Researcher: A lysine on one of the target's helices, met by acidic side chains from the antibody, is the landmark of this site. The target is a DUF3368 domain-containing protein from a Chloroflexota bacterium, and the binder is an Fv.

Target sequence: MTVVISNTTPFVGLSITGNFESLKTLFGEIKIPEAVYQEMIVAGATRPGAAEMLHGITNGWIRVEAVHPSNTLITLKVDLDDGEAEAIALALQTKADLVLLDERKARAKAKALGLDITGTVGIILLAHRKGLDVDVASALARLKEQGFRISDQLYQRVLRDANTDQADE

Starting Fv: VH: EVKLDETGGGLVQPGRPMKLSCVASGFFPTSNAKNWVRQSPEKGLEWVAQIELDYGVVETYYSDSVKGRFTISRDDSKSSVYLQMNNLRVEDMGIYYCTGTTQQIMYWGQGTSVTVSS VL: DVVMTQTPLSLPVSLGDQASISCRSSQSLDPLITKQLFRWYLQKPGQSPKVLIYKVSDRASGVPDRFSGSGSGTDFTLKISRVEAEDLGVYFCSQSFQNSITFGGGTKLEIK

Modeller: Every verdict on binding comes from a calculation on a predicted complex, so neither structures nor outcomes are measured. Binder residues carry VH or VL and are numbered sequentially along each chain, not by an antibody scheme. Each mutant is compared with the reference, the best design so far.

Researcher: What does VH Ser31→Thr do in CDR-H1?

Modeller: It scores below the reference. The serine hydrogen-bonds to the backbone of target Ile117, whereas threonine finds no lasting partner, perhaps because its extra methyl hinders that approach. Neighbouring binder residues gain contacts, but more distant ones with target Arg157, Leu113 and Lys95 disappear.

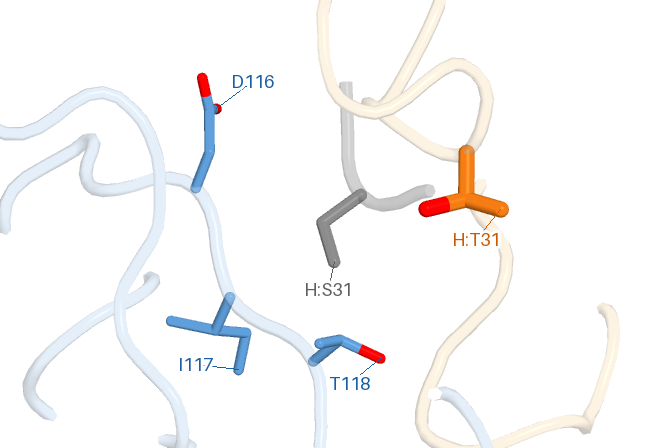
VH Ser31→Thr beside target Asp116, Ile117 and Thr118, with the old side chain gray, the new one orange and target residues blue. These views use one predicted model apiece and draw its polar contacts as dashes; a bond that most other predictions lack is treated as absent in the text.

Researcher: And VL Leu37→Tyr, in CDR-L1?

Modeller: The modelled interaction gets much weaker. Leucine rests against target Leu113, a natural hydrophobic pairing. A larger, more polar ring may not fit there, but the mutant cannot be placed reliably, so that remains an inference.

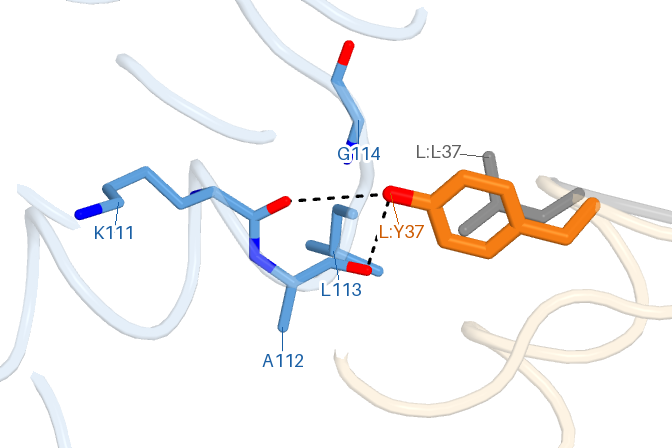
VL Leu37→Tyr with target Lys111, Ala112, Leu113 and Gly114.

Researcher: How does VH Phe28→Trp fare in CDR-H1?

Modeller: It underperforms badly in silico. Phenylalanine sits on a largely nonpolar patch formed by target Thr2, Phe27 and Leu98. Tryptophan yields no trustworthy arrangement to inspect, though the patch plausibly lacks room for its double ring.

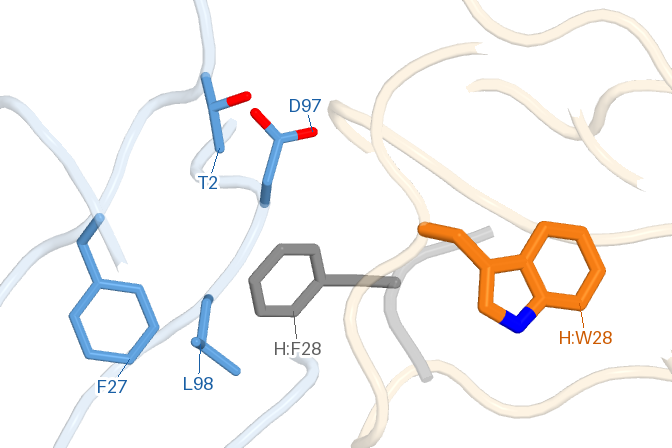
VH Phe28→Trp with target Thr2, Phe27, Asp97 and Leu98.

Researcher: What about VH Ala33→Arg, in the same loop?

Modeller: That edit is predicted to strengthen binding, and the mutant becomes the reference. Alanine only grazes target Asp116. Arginine lies against target Gly114 and hydrogen-bonds to the backbone of Gly114 and Leu115. Loops often leave carbonyl oxygens exposed, which probably suits a long hydrogen-bond donor here.

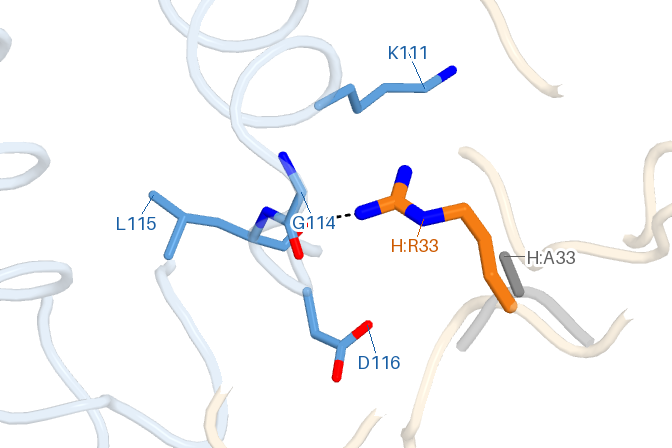
VH Ala33→Arg with target Lys111, Gly114, Leu115 and Asp116.

Researcher: Next door, what comes of VH Asn32→Tyr?

Modeller: It scores level with the reference and is not kept. Asparagine leans on target Asp116 and bonds to it through its own backbone, while tyrosine makes no persistent contact. The contacts do not explain why that loss costs so little.

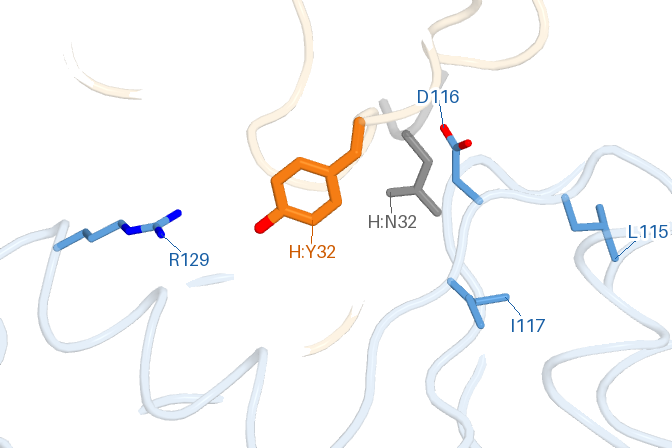
VH Asn32→Tyr with target Leu115, Asp116, Ile117 and Arg129.

Researcher: What happens with VL Leu32→Asn in CDR-L1?

Modeller: Predicted binding weakens. Leucine spans target Thr72, Leu76 and Leu113. Asparagine stays against Thr72 and hydrogen-bonds to it, but lets go of the target leucines. The new bond apparently cannot repay the lost hydrophobic packing, even with VH Phe28 gaining contact with target Phe27.

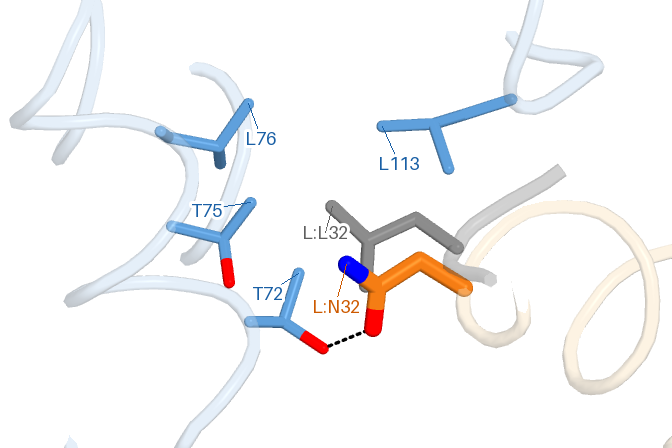
VL Leu32→Asn with target Thr72, Thr75, Leu76 and Leu113.

Researcher: And VH Thr102→Glu, in CDR-H3?

Modeller: This mutant scores below the reference. Threonine sits at the edge of contact with target Asp97, and glutamate brings another negative charge close to that carboxylate. Repulsion is the likely cost, despite a new contact between VL Gln98 and target Lys111.

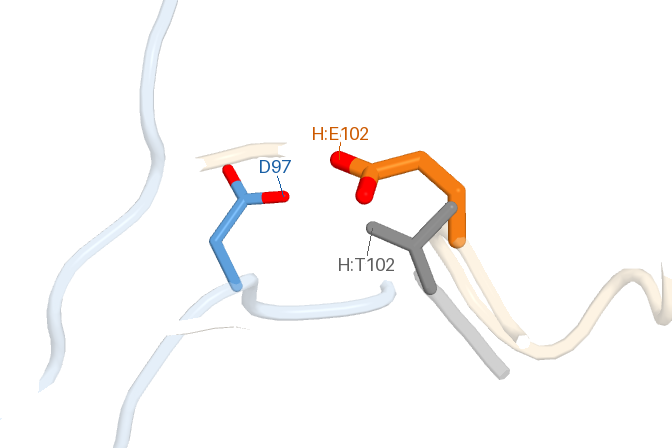
VH Thr102→Glu with target Asp97.

Researcher: How does VL Asp30→Asn compare, in CDR-L1?

Modeller: It underperforms in silico. Aspartate forms a salt bridge with target Lys109, on a helix, while asparagine holds on to nothing consistently. Since the side chains are nearly the same size, the missing charge is the probable cause.

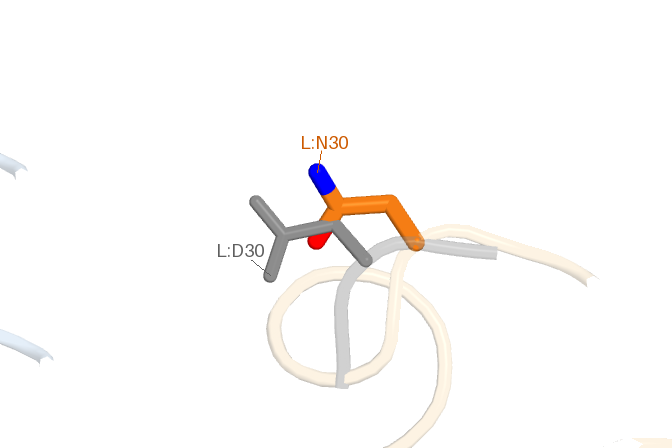
VL Asp30→Asn, with the old binder overlaid on the new pose and no target residue near enough to draw.

Researcher: What about VL Asp30→Gln?

Modeller: The modelled interaction again gets weaker. The salt bridge gives way to a glancing touch on target Lys109, and VL Ile33 comes off target Ala112. Neither neutral amide replaces aspartate, which suggests that extra reach cannot make up for charge.

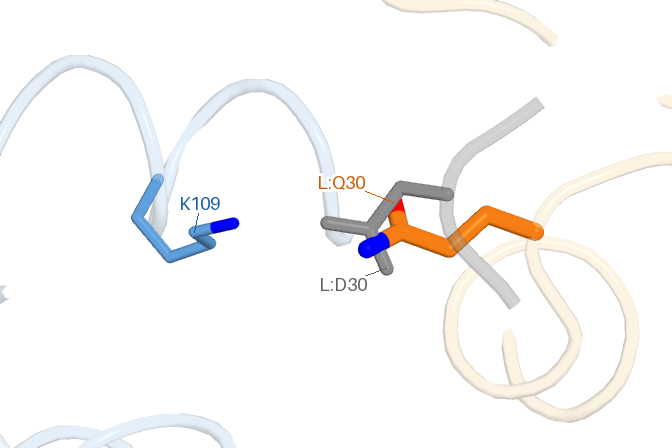
VL Asp30→Gln with target Lys109.

Researcher: In CDR-H2, what does VH Tyr55→Gln do?

Modeller: It scores far above the reference and is carried forward. Tyrosine hydrogen-bonds to the backbone of target Asp102 and lies against Arg107, Val121 and Leu154. Glutamine instead nestles against target Gly119, Val121 and Gly122, bonding to their backbone where a loop runs into a helix. A helix's first turn has unpaired NH groups, and glycines leave them accessible, so a slim amide probably fits better than a ring. VL Tyr54 also gains packing against target Lys95.

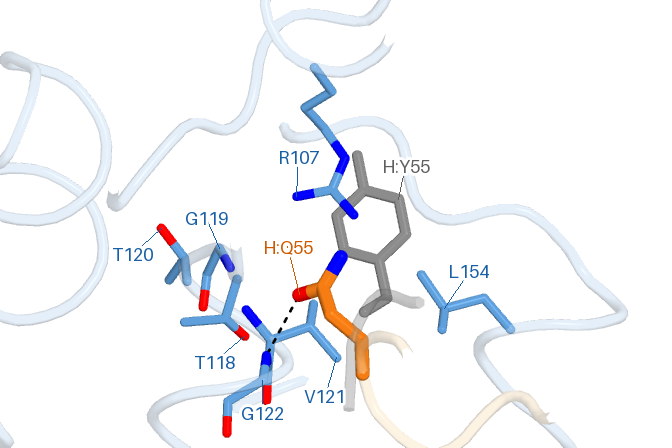
VH Tyr55→Gln with target Arg107, Thr118 through Gly122, and Leu154.

Researcher: And its neighbour, VH Gly56→Leu?

Modeller: Predicted binding is essentially unchanged, so glycine stays. Both residues bond through their backbone to target Arg157. Leucine adds packing against target Leu125, Val158 and Asp161, and the contacts leave it unclear why this brings no benefit.

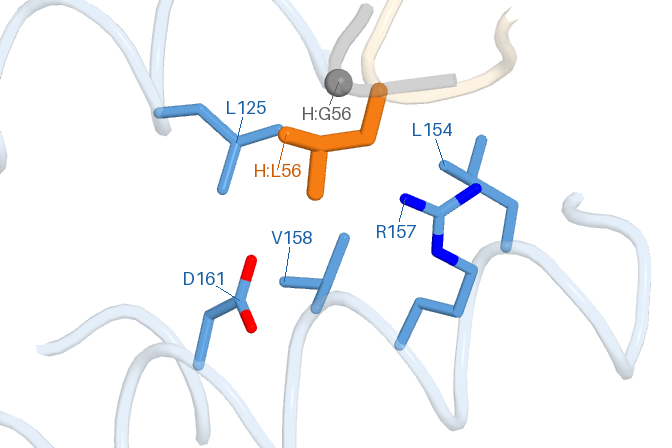
VH Gly56→Leu with target Leu125, Leu154, Arg157, Val158 and Asp161.

Researcher: What follows from VH Glu52→Asp, also in CDR-H2?

Modeller: It ties with the reference, which stands. Glutamate forms a salt bridge with target Lys111 in the starting design, but by now only brushes it, as does aspartate. In the mutant, VH Glu59 pairs with that lysine, possibly offsetting packing lost at target Asp116 and Lys95.

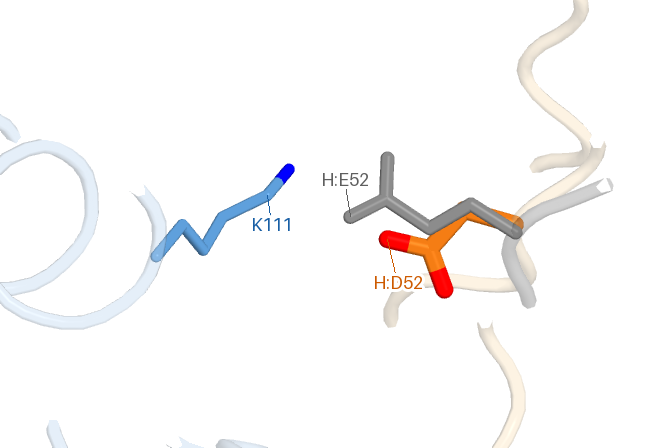
VH Glu52→Asp with target Lys111.

Researcher: Back in CDR-H1, how does VH Asn32→Phe fare?

Modeller: It performs about the same in silico and is not adopted. Asparagine's hydrogen bonds to target Asp116 and Ile117 are exchanged for ring packing against Leu98 and Asp116. VH Pro29 gains target Phe27, Leu98 and Leu126, while VH Phe28 loses target Asp97 and Leu98, and VH Thr30 also leaves Leu98. Together with the tyrosine mutant, this suggests a tolerant position.

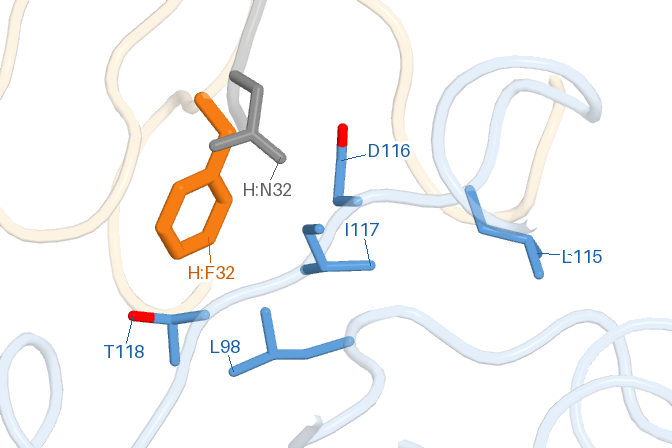
VH Asn32→Phe with target Leu98 and Leu115 through Thr118.

Researcher: What does VH Thr102→Lys do in CDR-H3?

Modeller: It outperforms the reference in silico and takes its place. Like threonine, lysine only skims target Asp97, but neighbouring VH Gln103 gains a hydrogen bond to that aspartate. Some packing at target Leu98 and Leu76 is lost. Given the opposite result with glutamate, a favorable charge near Asp97 is a reasonable explanation, although no salt bridge appears.

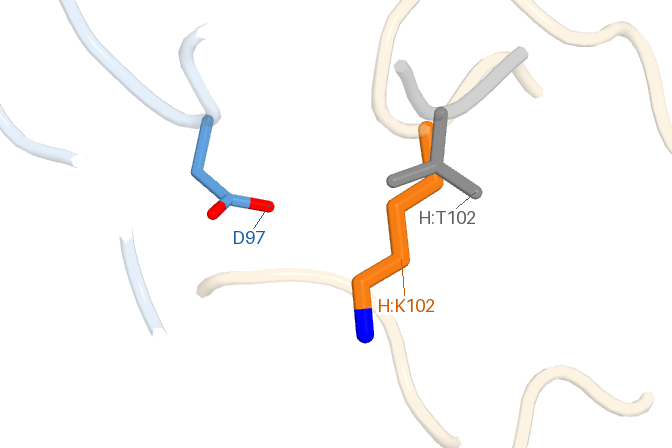
VH Thr102→Lys with target Asp97.

Researcher: And VH Gln55→Tyr, in CDR-H2 on this background?

Modeller: The modelled interaction gets much weaker, so glutamine stays. Tyrosine recovers its hydrogen bond to target Asp102 and its contact with Leu154, and VH Glu52 regains its salt bridge to target Lys111. However, the bonds to the backbone of target Gly119, Val121 and Gly122 vanish, as does the one from VH Gln103 to target Asp97. This supports the idea that backbone recognition is what makes glutamine valuable.

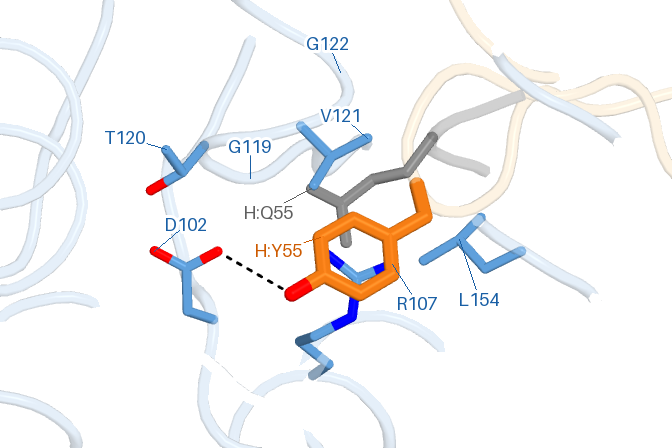
VH Gln55→Tyr with target Asp102, Arg107, Gly119 through Gly122, and Leu154.

Researcher: How about VH Val57→Thr, further along that loop?

Modeller: It scores alongside the reference, and valine is retained. Valine has no stable partner at this stage, and threonine comes only fleetingly near target Leu154 and Arg157. The position seems too peripheral for a hydroxyl to matter.

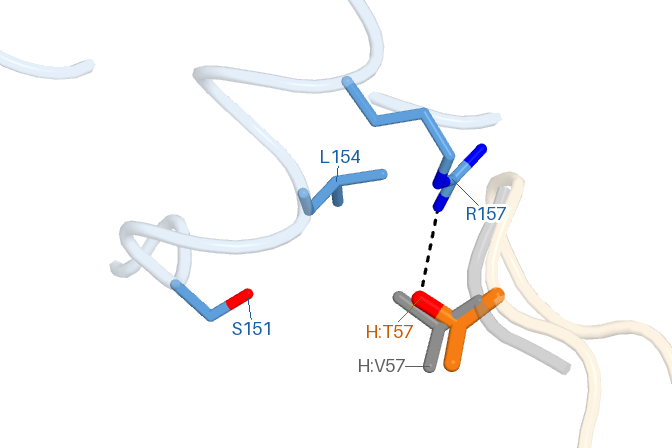
VH Val57→Thr with target Ser151, Leu154 and Arg157.

Researcher: What comes of VL Tyr54→Phe, in the framework?

Modeller: Predicted binding holds steady, and the reference is unchanged. Both rings lie against target Lys95, but only tyrosine hydrogen-bonds to it. That bond appears to add little, perhaps because water can serve the lysine equally well.

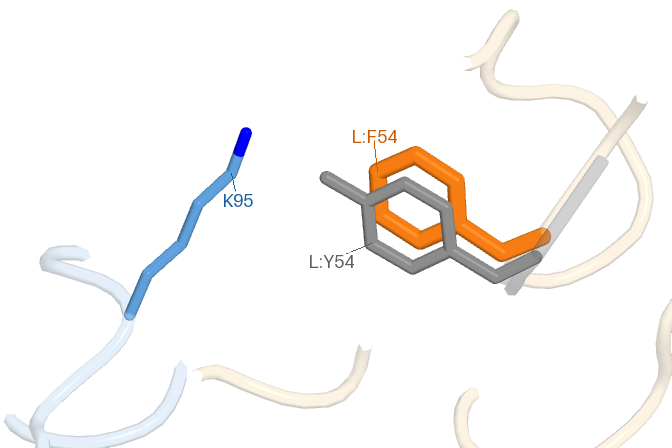
VL Tyr54→Phe with target Lys95.

Researcher: Which design comes out best overall?

Modeller: The one carrying VH Ala33→Arg + VH Tyr55→Gln + VH Thr102→Lys. It scores far above the starting design, and its interface is predicted with confidence.

Its sequence is: VH: EVKLDETGGGLVQPGRPMKLSCVASGFFPTSNRKNWVRQSPEKGLEWVAQIELDQGVVETYYSDSVKGRFTISRDDSKSSVYLQMNNLRVEDMGIYYCTGTKQQIMYWGQGTSVTVSS VL: DVVMTQTPLSLPVSLGDQASISCRSSQSLDPLITKQLFRWYLQKPGQSPKVLIYKVSDRASGVPDRFSGSGSGTDFTLKISRVEAEDLGVYFCSQSFQNSITFGGGTKLEIK

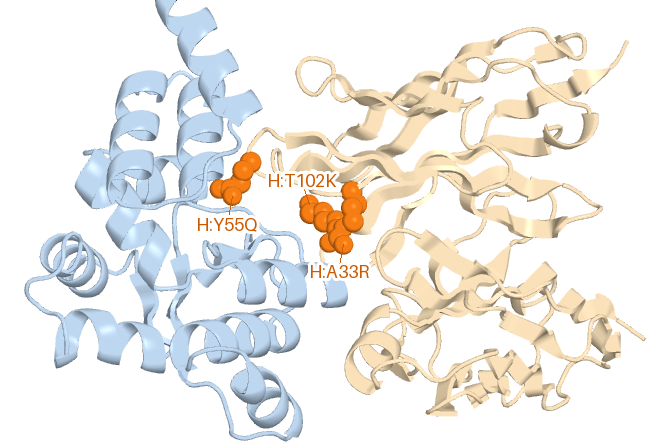
The whole final complex, with the target pale blue, the binder pale orange and side chains that differ from the start as orange spheres.

Researcher: So what does this target want from a binder?

Modeller: The predictions favor polar side chains that reach its exposed backbone. Foremost is VH Gln55 at target Gly119, Val121 and Gly122, followed by VH Arg33 at the loop around target Leu115. They also favor complementary charges, with VL Asp30 toward target Lys109, although that bridge is not evident in the final model, and VH Lys102 near target Asp97. VH Asp54 pairs with target Arg107 and the landmark Lys111, but no mutant tests it.

Hydrophobic support is best kept at its existing size, with VH Phe28 on target Phe27 and Leu98, and VL Leu32 and VL Leu37 around target Leu113. VH positions 32, 52, 56 and 57 and VL position 54 tolerate the edits tried without benefiting. The predictions argue against tyrosine at VH 55 or VL 37, tryptophan at VH 28, threonine at VH 31, asparagine at VL 32, neutral amides at VL 30, and an acid at VH 102 beside target Asp97.